# Binder design at the strand and helix site of a WYL domain-containing protein

A phenylalanine on a strand, with a short helical stretch and several loops nearby, is the most distinctive residue of this site. The target is a WYL domain-containing protein from Hominiventricola filiformis, possibly a single domain of it, and the binder is a helical minibinder of 92 residues. All complexes described here are models, and all binding outcomes are predicted from them rather than measured.

Target sequence: MAAYAKATFGLYQGNKEKVHIQFPNSMCGVFIDRFGKDITFRPVNAEYSECAVDVNVSPQFFGWIFSLGKNVKVTRPVSVVEQMRKAAEEFVENY

Starting binder: KKKKKKKKKKKEEKEEKEKMVQAFIAYFARSINRPAREEIDEIKKIYKEFRKFIKEQLEETEDEEERAYWLWARNMMPSLMREVLENFRRRQ

Co-folded model of the target and the binder:
């Protein structure tokens, strides 16, 4: 009941995965607001940070990442990166 | 063996310093949504101490990877503090 209901009510939210997201340092508040204050940030370079967070990989997640702009990207796992790429390619084909 | 023991001790010191940076980041992140007048003065004081800590690490380190970490911490710090101060001004 609970597992099925969560999947159905979550609009087929997909599988829960730990993903790595890179973003400009100025956007750290966005990730704290979404995932809570206990997330850990790690350096990518002087101006970019990375976090690793548990998410339900779904079209809603992809849409949220896209809404943050071109400077935010999922980097791991490779399977999620490929799904992000495919989603973006399908949008391009519509236009 | 002497090289291994020195390398292990240096790794432990790096991990402890990184934990301190994460604790400061979490502190400022918590403070973004809660700055009262009394808290803002304490936050500014802790921010100055963190800046001093990072400056000392940059002056002491010769390792390129460790230096890159401290530069990242230095650049992250103003972003967090700016959000704290902006939220404080909005709630005045």
């Amino acid at each position: 009941m609970a597992a099925y209901a969560k999947a159905t009510f979550g609009l087929y939210q997909g599988n829960k995965e730990k993903v790595h997201i890179q973003f400009p340092n100025s956007m750290c508040g966005v990730f704290i607001d979404r995932f809570g204050k206990d997330i850990t940030f790690r350096p990518v370079n002087a101006e970019y940070s990375e976090c690793a967070v548990d998410v339900n990989v779904s079209p809603q997640f992809f849409g949220w990442i896209f809404s943050l702009g071109k400077n935010v990207k999922v980097t791991r796992p490779v399977s999620v990166v490929e799904q992000m790429r495919k989603a973006a390619e399908e949008f391009v084909e519509n236009y | 063996k002497k090289k291994k023991k020195k390398k292990k001790k240096k790794k432990e010191e790096k991990e402890e310093k990184e934990k301190m940076v994460q604790a400061f980041i979490a502190y400022f992140a918590r403070s973004i949504n809660r700055p009262a007048r009394e808290e803002i003065d304490e936050i500014k004081k802790i921010y100055k101490e963190f800046r001093k800590f990072i400056k000392e690490q940059l002056e002491e380190t010769e390792d390129e990877e460790e230096r890159a970490y401290w530069l990242w911490a230095r650049n992250m710090m103003p972003s967090l503090m700016r959000e704290v101060l902006e939220n404080f001004r909005r709630r005045q």

The phenylalanine is target Phe41. The binder meets the site with helices 1 and 3. Each round is built on and compared with the reference, the best design up to that point.

## Phe41 and the strand surface

Round 1, I25R, is predicted to be deleterious. In the reference, Ile25 on binder helix 1 packs against target Phe41, whereas the arginine variant has no reliable placement on the target. A compact hydrocarbon probably suits the aromatic face better than a long, charged side chain that is costly to remove from water.

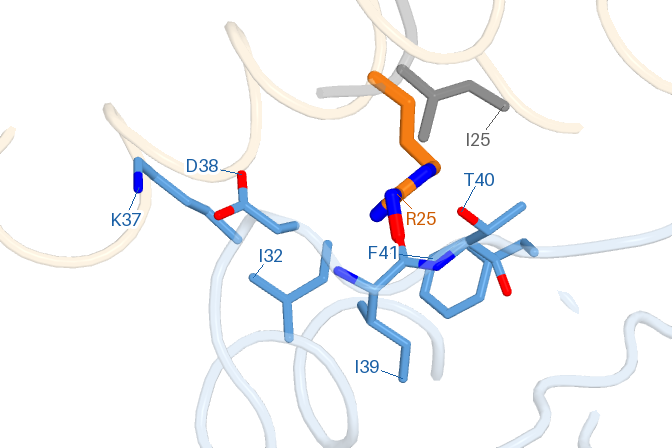
I25R beside target Phe41, Thr40 and Ile32, with the old side chain in gray, the new one in orange and target residues in blue. Throughout, dashed lines are the polar contacts of just the one model drawn; the text follows the consensus of the predictions, so the two can differ.

Round 2 tries W72Y, and predicted binding is weaker. Trp72, on binder helix 3, lies against target Phe41, Arg42 and Pro43 and hydrogen-bonds to target Ser49. The tyrosine variant does not settle into a trustworthy pose. Tyrosine is also aromatic and can donate a hydrogen bond, but its smaller ring and differently placed donor may be unable to do both jobs here.

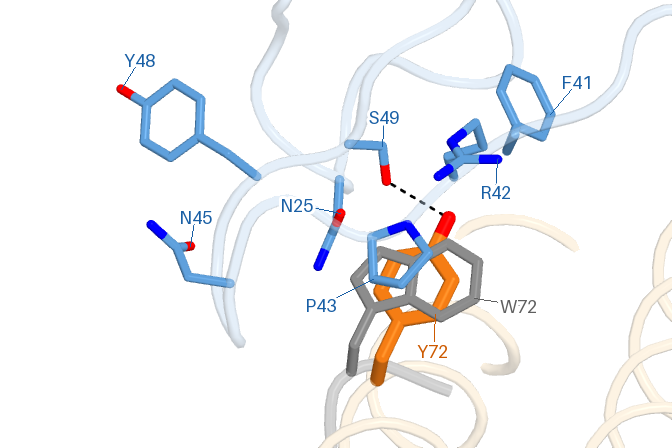
W72Y with target Phe41, Arg42, Pro43 and Ser49.

W72V, in round 3, is computed to be unfavorable, and the binder's position becomes uncertain. Valine keeps hydrophobic character but has neither the indole's reach along the strand nor a donor for target Ser49.

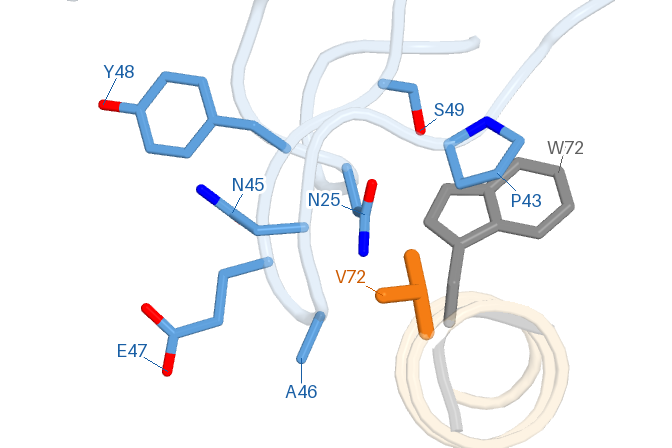
W72V, laid onto the reference pose, near target Pro43, Asn45 and Ser49.

Round 4 combines W72V/S79T/E83N and is expected to reduce affinity. In the reference, binder Ser79 only grazes target Asn25 and Ser26, while binder Glu83 rests on target Gly29. The variant cannot be placed with confidence. Since W72V is unfavorable alone, this says little about the other two changes, except that they do not rescue it.

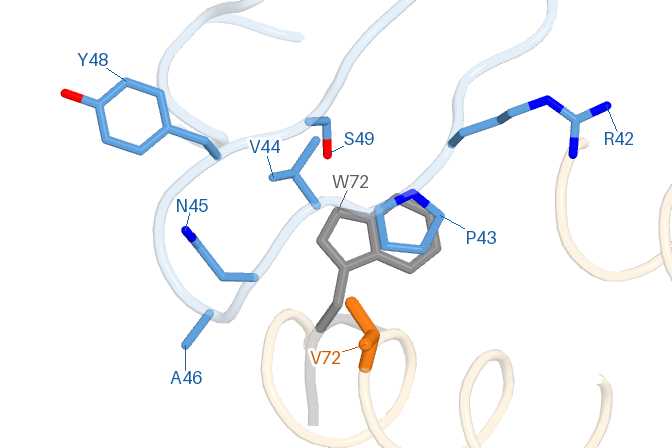
W72V near target Arg42, Pro43 and Ser49.

In round 5, W72I is predicted to be harmful, again without a dependable pose. Isoleucine offers more hydrocarbon than valine, but it is neither flat nor able to hydrogen-bond. Hydrophobicity alone seems insufficient to replace the tryptophan.

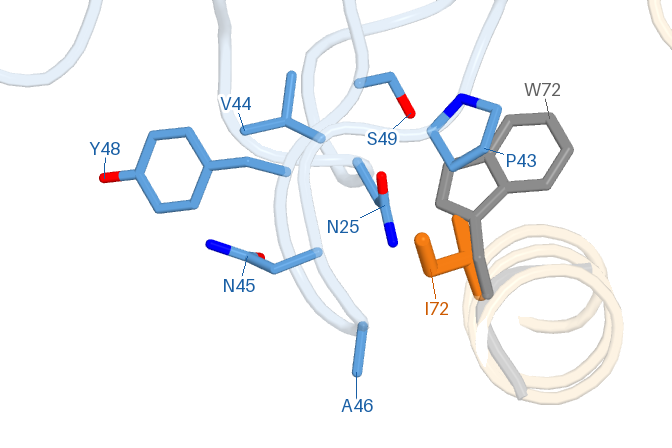
W72I, laid onto the reference pose, near target Pro43, Ala46 and Ser49.

Round 6, R30W/W72D/E83N, is computed to be unfavorable and leaves the binding mode unresolved. It replaces binder side chains that pack on target Lys37, the strand surface and Gly29, respectively. A small, charged aspartate in place of the indole is a plausible cause, though the three changes cannot be separated. Nothing from these rounds is carried forward.

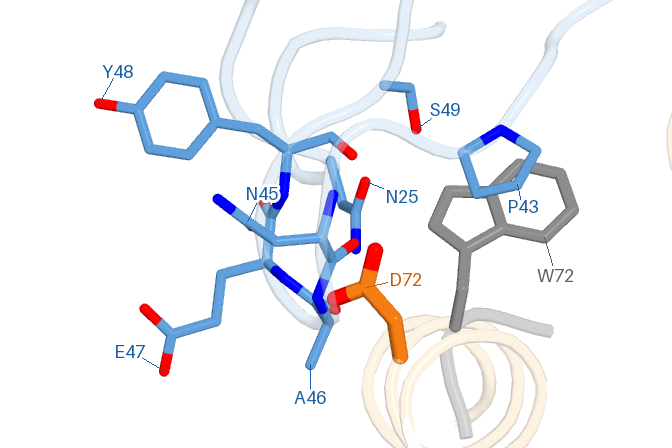
W72D, superimposed on the reference pose, near target Pro43, Asn45 and Ser49.

## The target helix and its flanking loops

L80I, in round 7, is predicted to be neutral. Leu80 on binder helix 3 packs on target Cys28, and isoleucine keeps that contact while also reaching target Ile32. This nonpolar patch appears to accept either shape, and the added contact brings no clear gain. The reference keeps leucine.

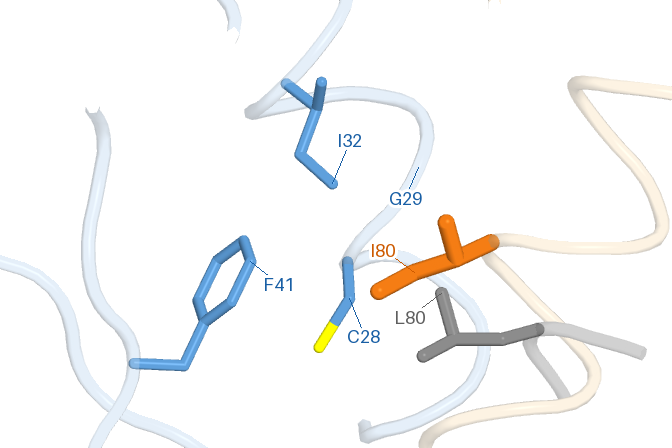
L80I with target Cys28, Gly29, Ile32 and Phe41.

Round 8 makes N33L, which is predicted to be strongly beneficial. Asn33 on binder helix 1 makes only glancing contact with target Asp33. Leucine instead packs against target Ile32 and against Gly36 and Lys37 in the following loop. Glycine leaves room for a close approach and lysine has a hydrocarbon stem, so this surface probably suits a nonpolar side chain better than an amide.

Elsewhere, binder Trp72 gains packing on target Ala46, and binder Arg30 largely withdraws from target Lys37. The N33L design becomes the reference.

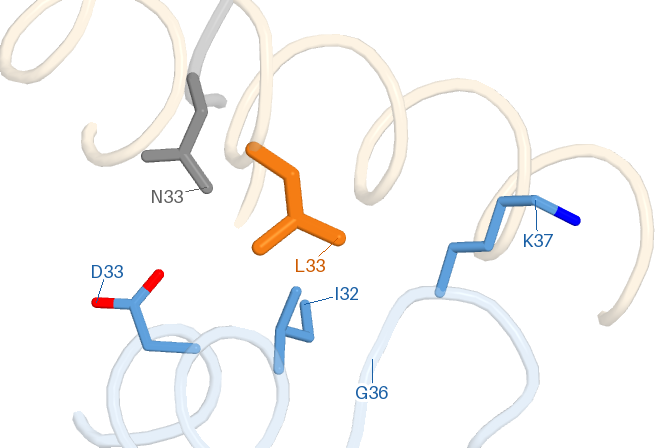
N33L with target Ile32, Asp33, Gly36 and Lys37, the old binder laid onto the new pose.

With R30S/M76H/S79Q, in round 9, predicted binding is much weaker and no credible pose emerges. In the reference, binder Arg30 just brushes target Lys37, Met76 packs on target Asn25, Cys28 and Phe41, and Ser79 hydrogen-bonds to the backbone of target Asn25. A polar histidine ring may fit poorly where methionine lies, and glutamine may be too long to keep the serine's bond. Neither explanation is tested on its own.

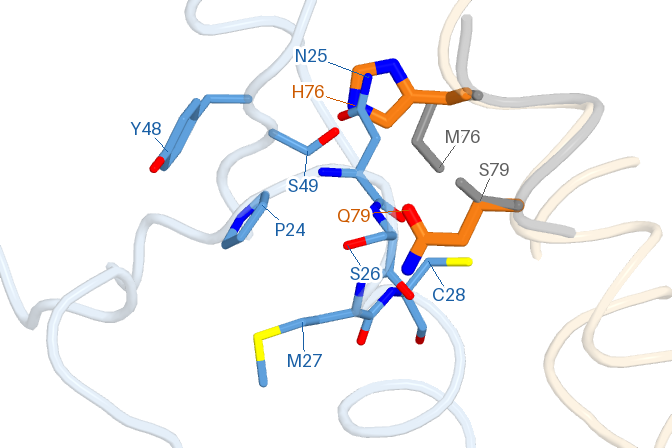
M76H/S79Q, laid onto the reference pose, near target Asn25, Ser26 and Cys28.

Round 10, I32M/Y69L/E83V, is predicted to be deleterious. Methionine at binder position 32 still packs on the target's own Ile32, and valine at 83 still meets target Gly29. Leucine at 69, however, loses the contact that tyrosine makes with target Pro43. Aromatic rings often pack well on proline, so that loss is a reasonable suspect, although the round does not isolate it.

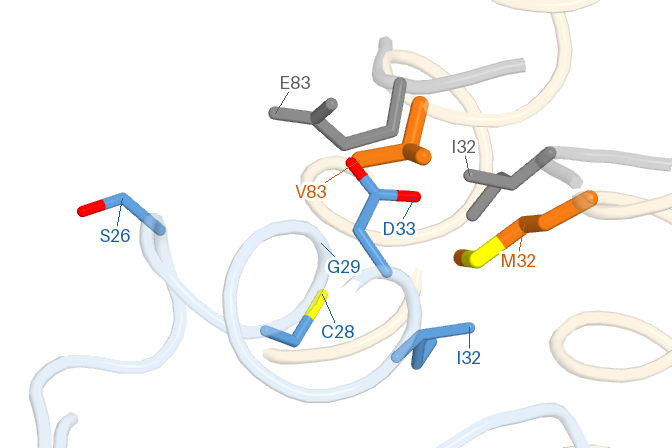
I32M/E83V with target Gly29, Ile32 and Asp33.

## Binder helix 2

K44R, in round 11, is predicted to be harmless. Neither lysine nor arginine makes a lasting target contact from this position on binder helix 2, and the positive charge is preserved. The reference stays as it is.

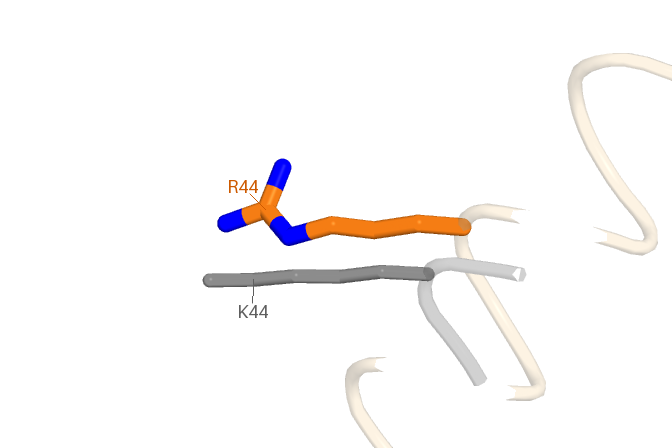
K44R, with no target residue close enough to be drawn.

## Around Cys28 and Phe41

Round 12 tests L80H, which is expected to reduce affinity sharply. Binder Leu80 packs on target Cys28, while the histidine variant has no well-defined pose. Together with the neutral isoleucine result, this suggests that the position tolerates a change in aliphatic branching but not a flat, polar ring.

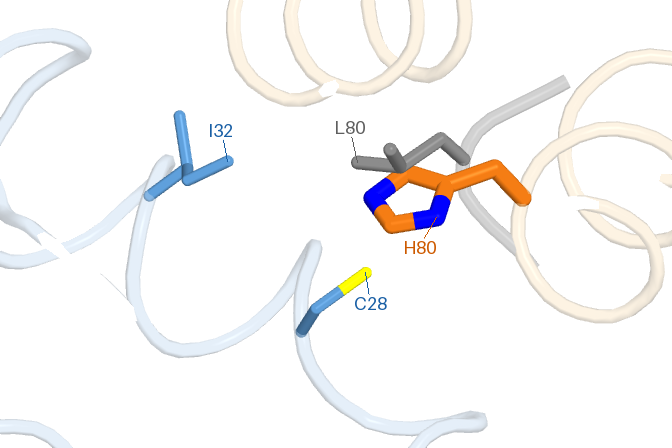
L80H beside target Cys28 and Ile32.

M76L, in round 13, is computed to be highly favorable. Methionine on binder helix 3 packs on target Asn25, Cys28 and Phe41. In this model leucine keeps Asn25 and Cys28 but not Phe41, so the contacts do not explain the gain. Leucine has fewer rotatable bonds and may pay less to be held in place. The change joins N33L in the reference.

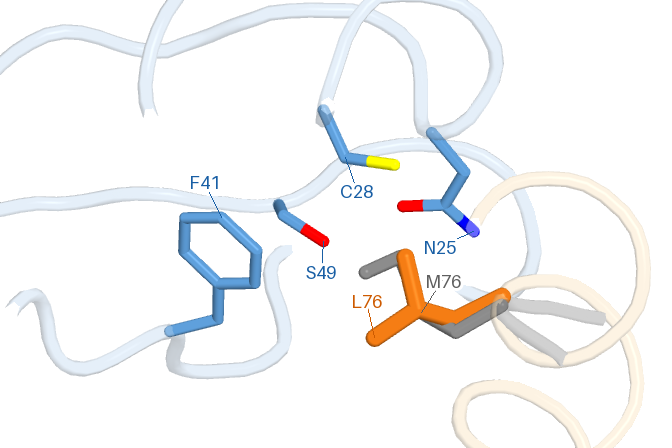
M76L with target Asn25, Cys28, Phe41 and Ser49.

Round 14, Q22M, is predicted to be harmful. Gln22 on binder helix 1 hydrogen-bonds to the backbone of target Phe41, whereas methionine makes no persistent contact. The two are similar in length, which points to the amide as the useful feature: it can satisfy a backbone group on the strand in a way that a thioether cannot.

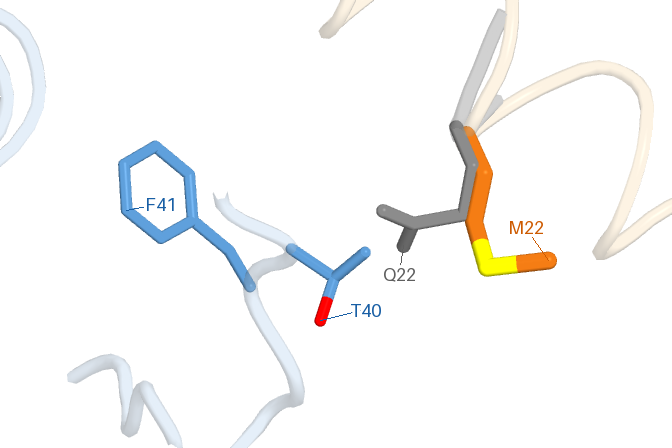
Q22M beside target Thr40 and Phe41.

For Q22D/W72R/R82N, in round 15, predicted binding is far weaker, and the complex cannot be modeled reliably. The changes remove binder Gln22, with its backbone bond, and Trp72, which here packs from target Phe41 to Pro43 and on Asn45 and Ala46 while bonding to Ser49. Binder Arg82 has only a marginal contact with target Ser26. The result fits the earlier losses at 22 and 72, but cannot be assigned to one change.

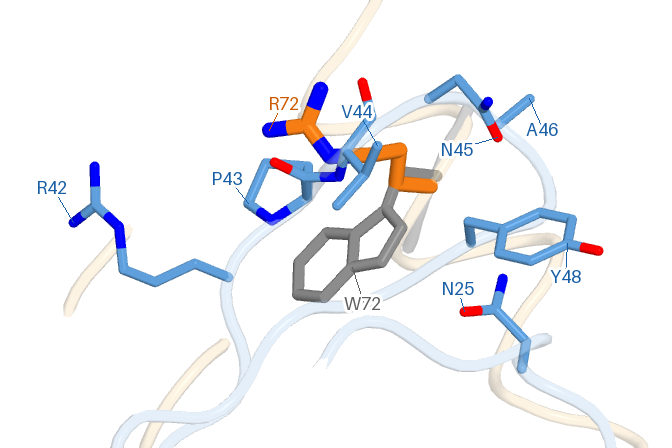
W72R, laid onto the reference pose, near target Arg42, Pro43, Asn45 and Ala46.

## The Asn25 and Ser26 loop

Round 16, A68I/S79N/E83V, is expected to enhance affinity. Binder position 68 has no stable target contact as either alanine or isoleucine. Asn79 trades serine's hydrogen bond to the target Asn25 backbone for packing on Asn25 and Ser26, and Val83 rests on target Gly29 as glutamate does.

Asparagine may cover the polar loop better, and valine may suit a glycine surface better than a carboxylate does. However, E83V is also part of the unfavorable round 10 combination, and none of these changes is tried alone. All three are carried forward together.

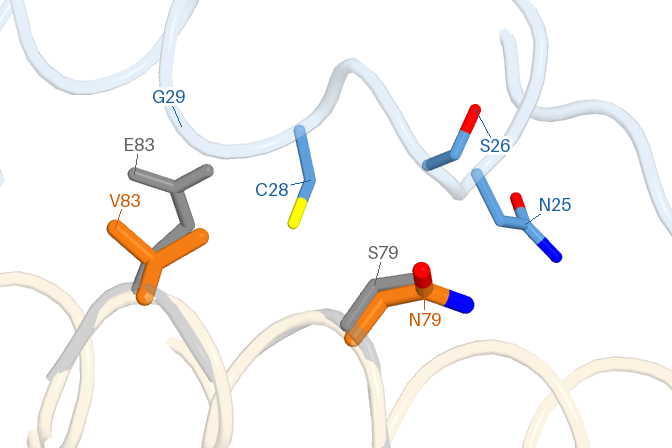
S79N/E83V with target Asn25, Ser26, Cys28 and Gly29.

## The complete interface

The best design overall carries N33L/A68I/M76L/S79N/E83V. Its predicted binding is much stronger than that of the starting binder, and its interface is modeled with confidence.

Final binder: KKKKKKKKKKKEEKEEKEKMVQAFIAYFARSILRPAREEIDEIKKIYKEFRKFIKEQLEETEDEEERIYWLWARNLMPNLMRVVLENFRRRQ

In this model, binder Leu76 does reach target Phe41. Binder Asn75 hydrogen-bonds to target Asn25 and packs on Ala46 and Glu47, while binder Arg82 bonds to the backbone of target Ser26.

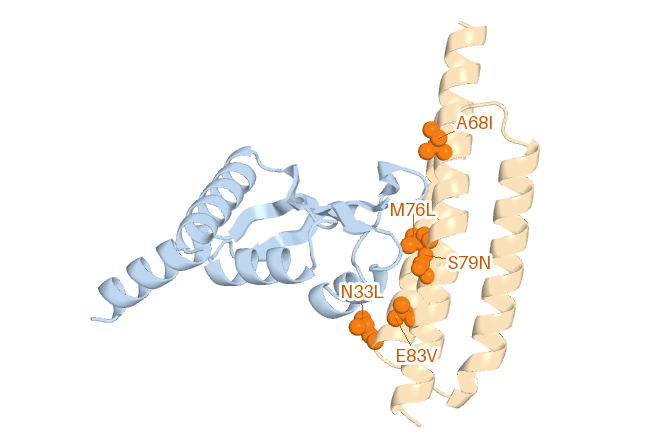
The whole final complex, with the target in pale blue, the binder in pale orange and side chains that differ from the start as orange spheres.

## What the target asks of a binder

Along the target's strand surface, the predictions favor tryptophan at binder position 72, spanning Phe41 to Pro43 and bonding to Ser49. They also favor isoleucine at 25 against the Phe41 ring and glutamine at 22 for its backbone. Tyrosine at 69, on target Pro43, is worth keeping on less direct evidence.

Around the target helix, they favor aliphatic side chains: leucine at binder position 33 against target Ile32, Gly36 and Lys37, and leucine at 76 with leucine or isoleucine at 80 against target Cys28. Asn79 and Val83 are supported only in combination with Ile68.

The predictions argue against replacing binder Trp72, even with tyrosine, and against arginine at 25, methionine at 22 or histidine at 80. The largest computed gains come from placing leucine at positions 33 and 76, where the binder meets largely nonpolar parts of the target.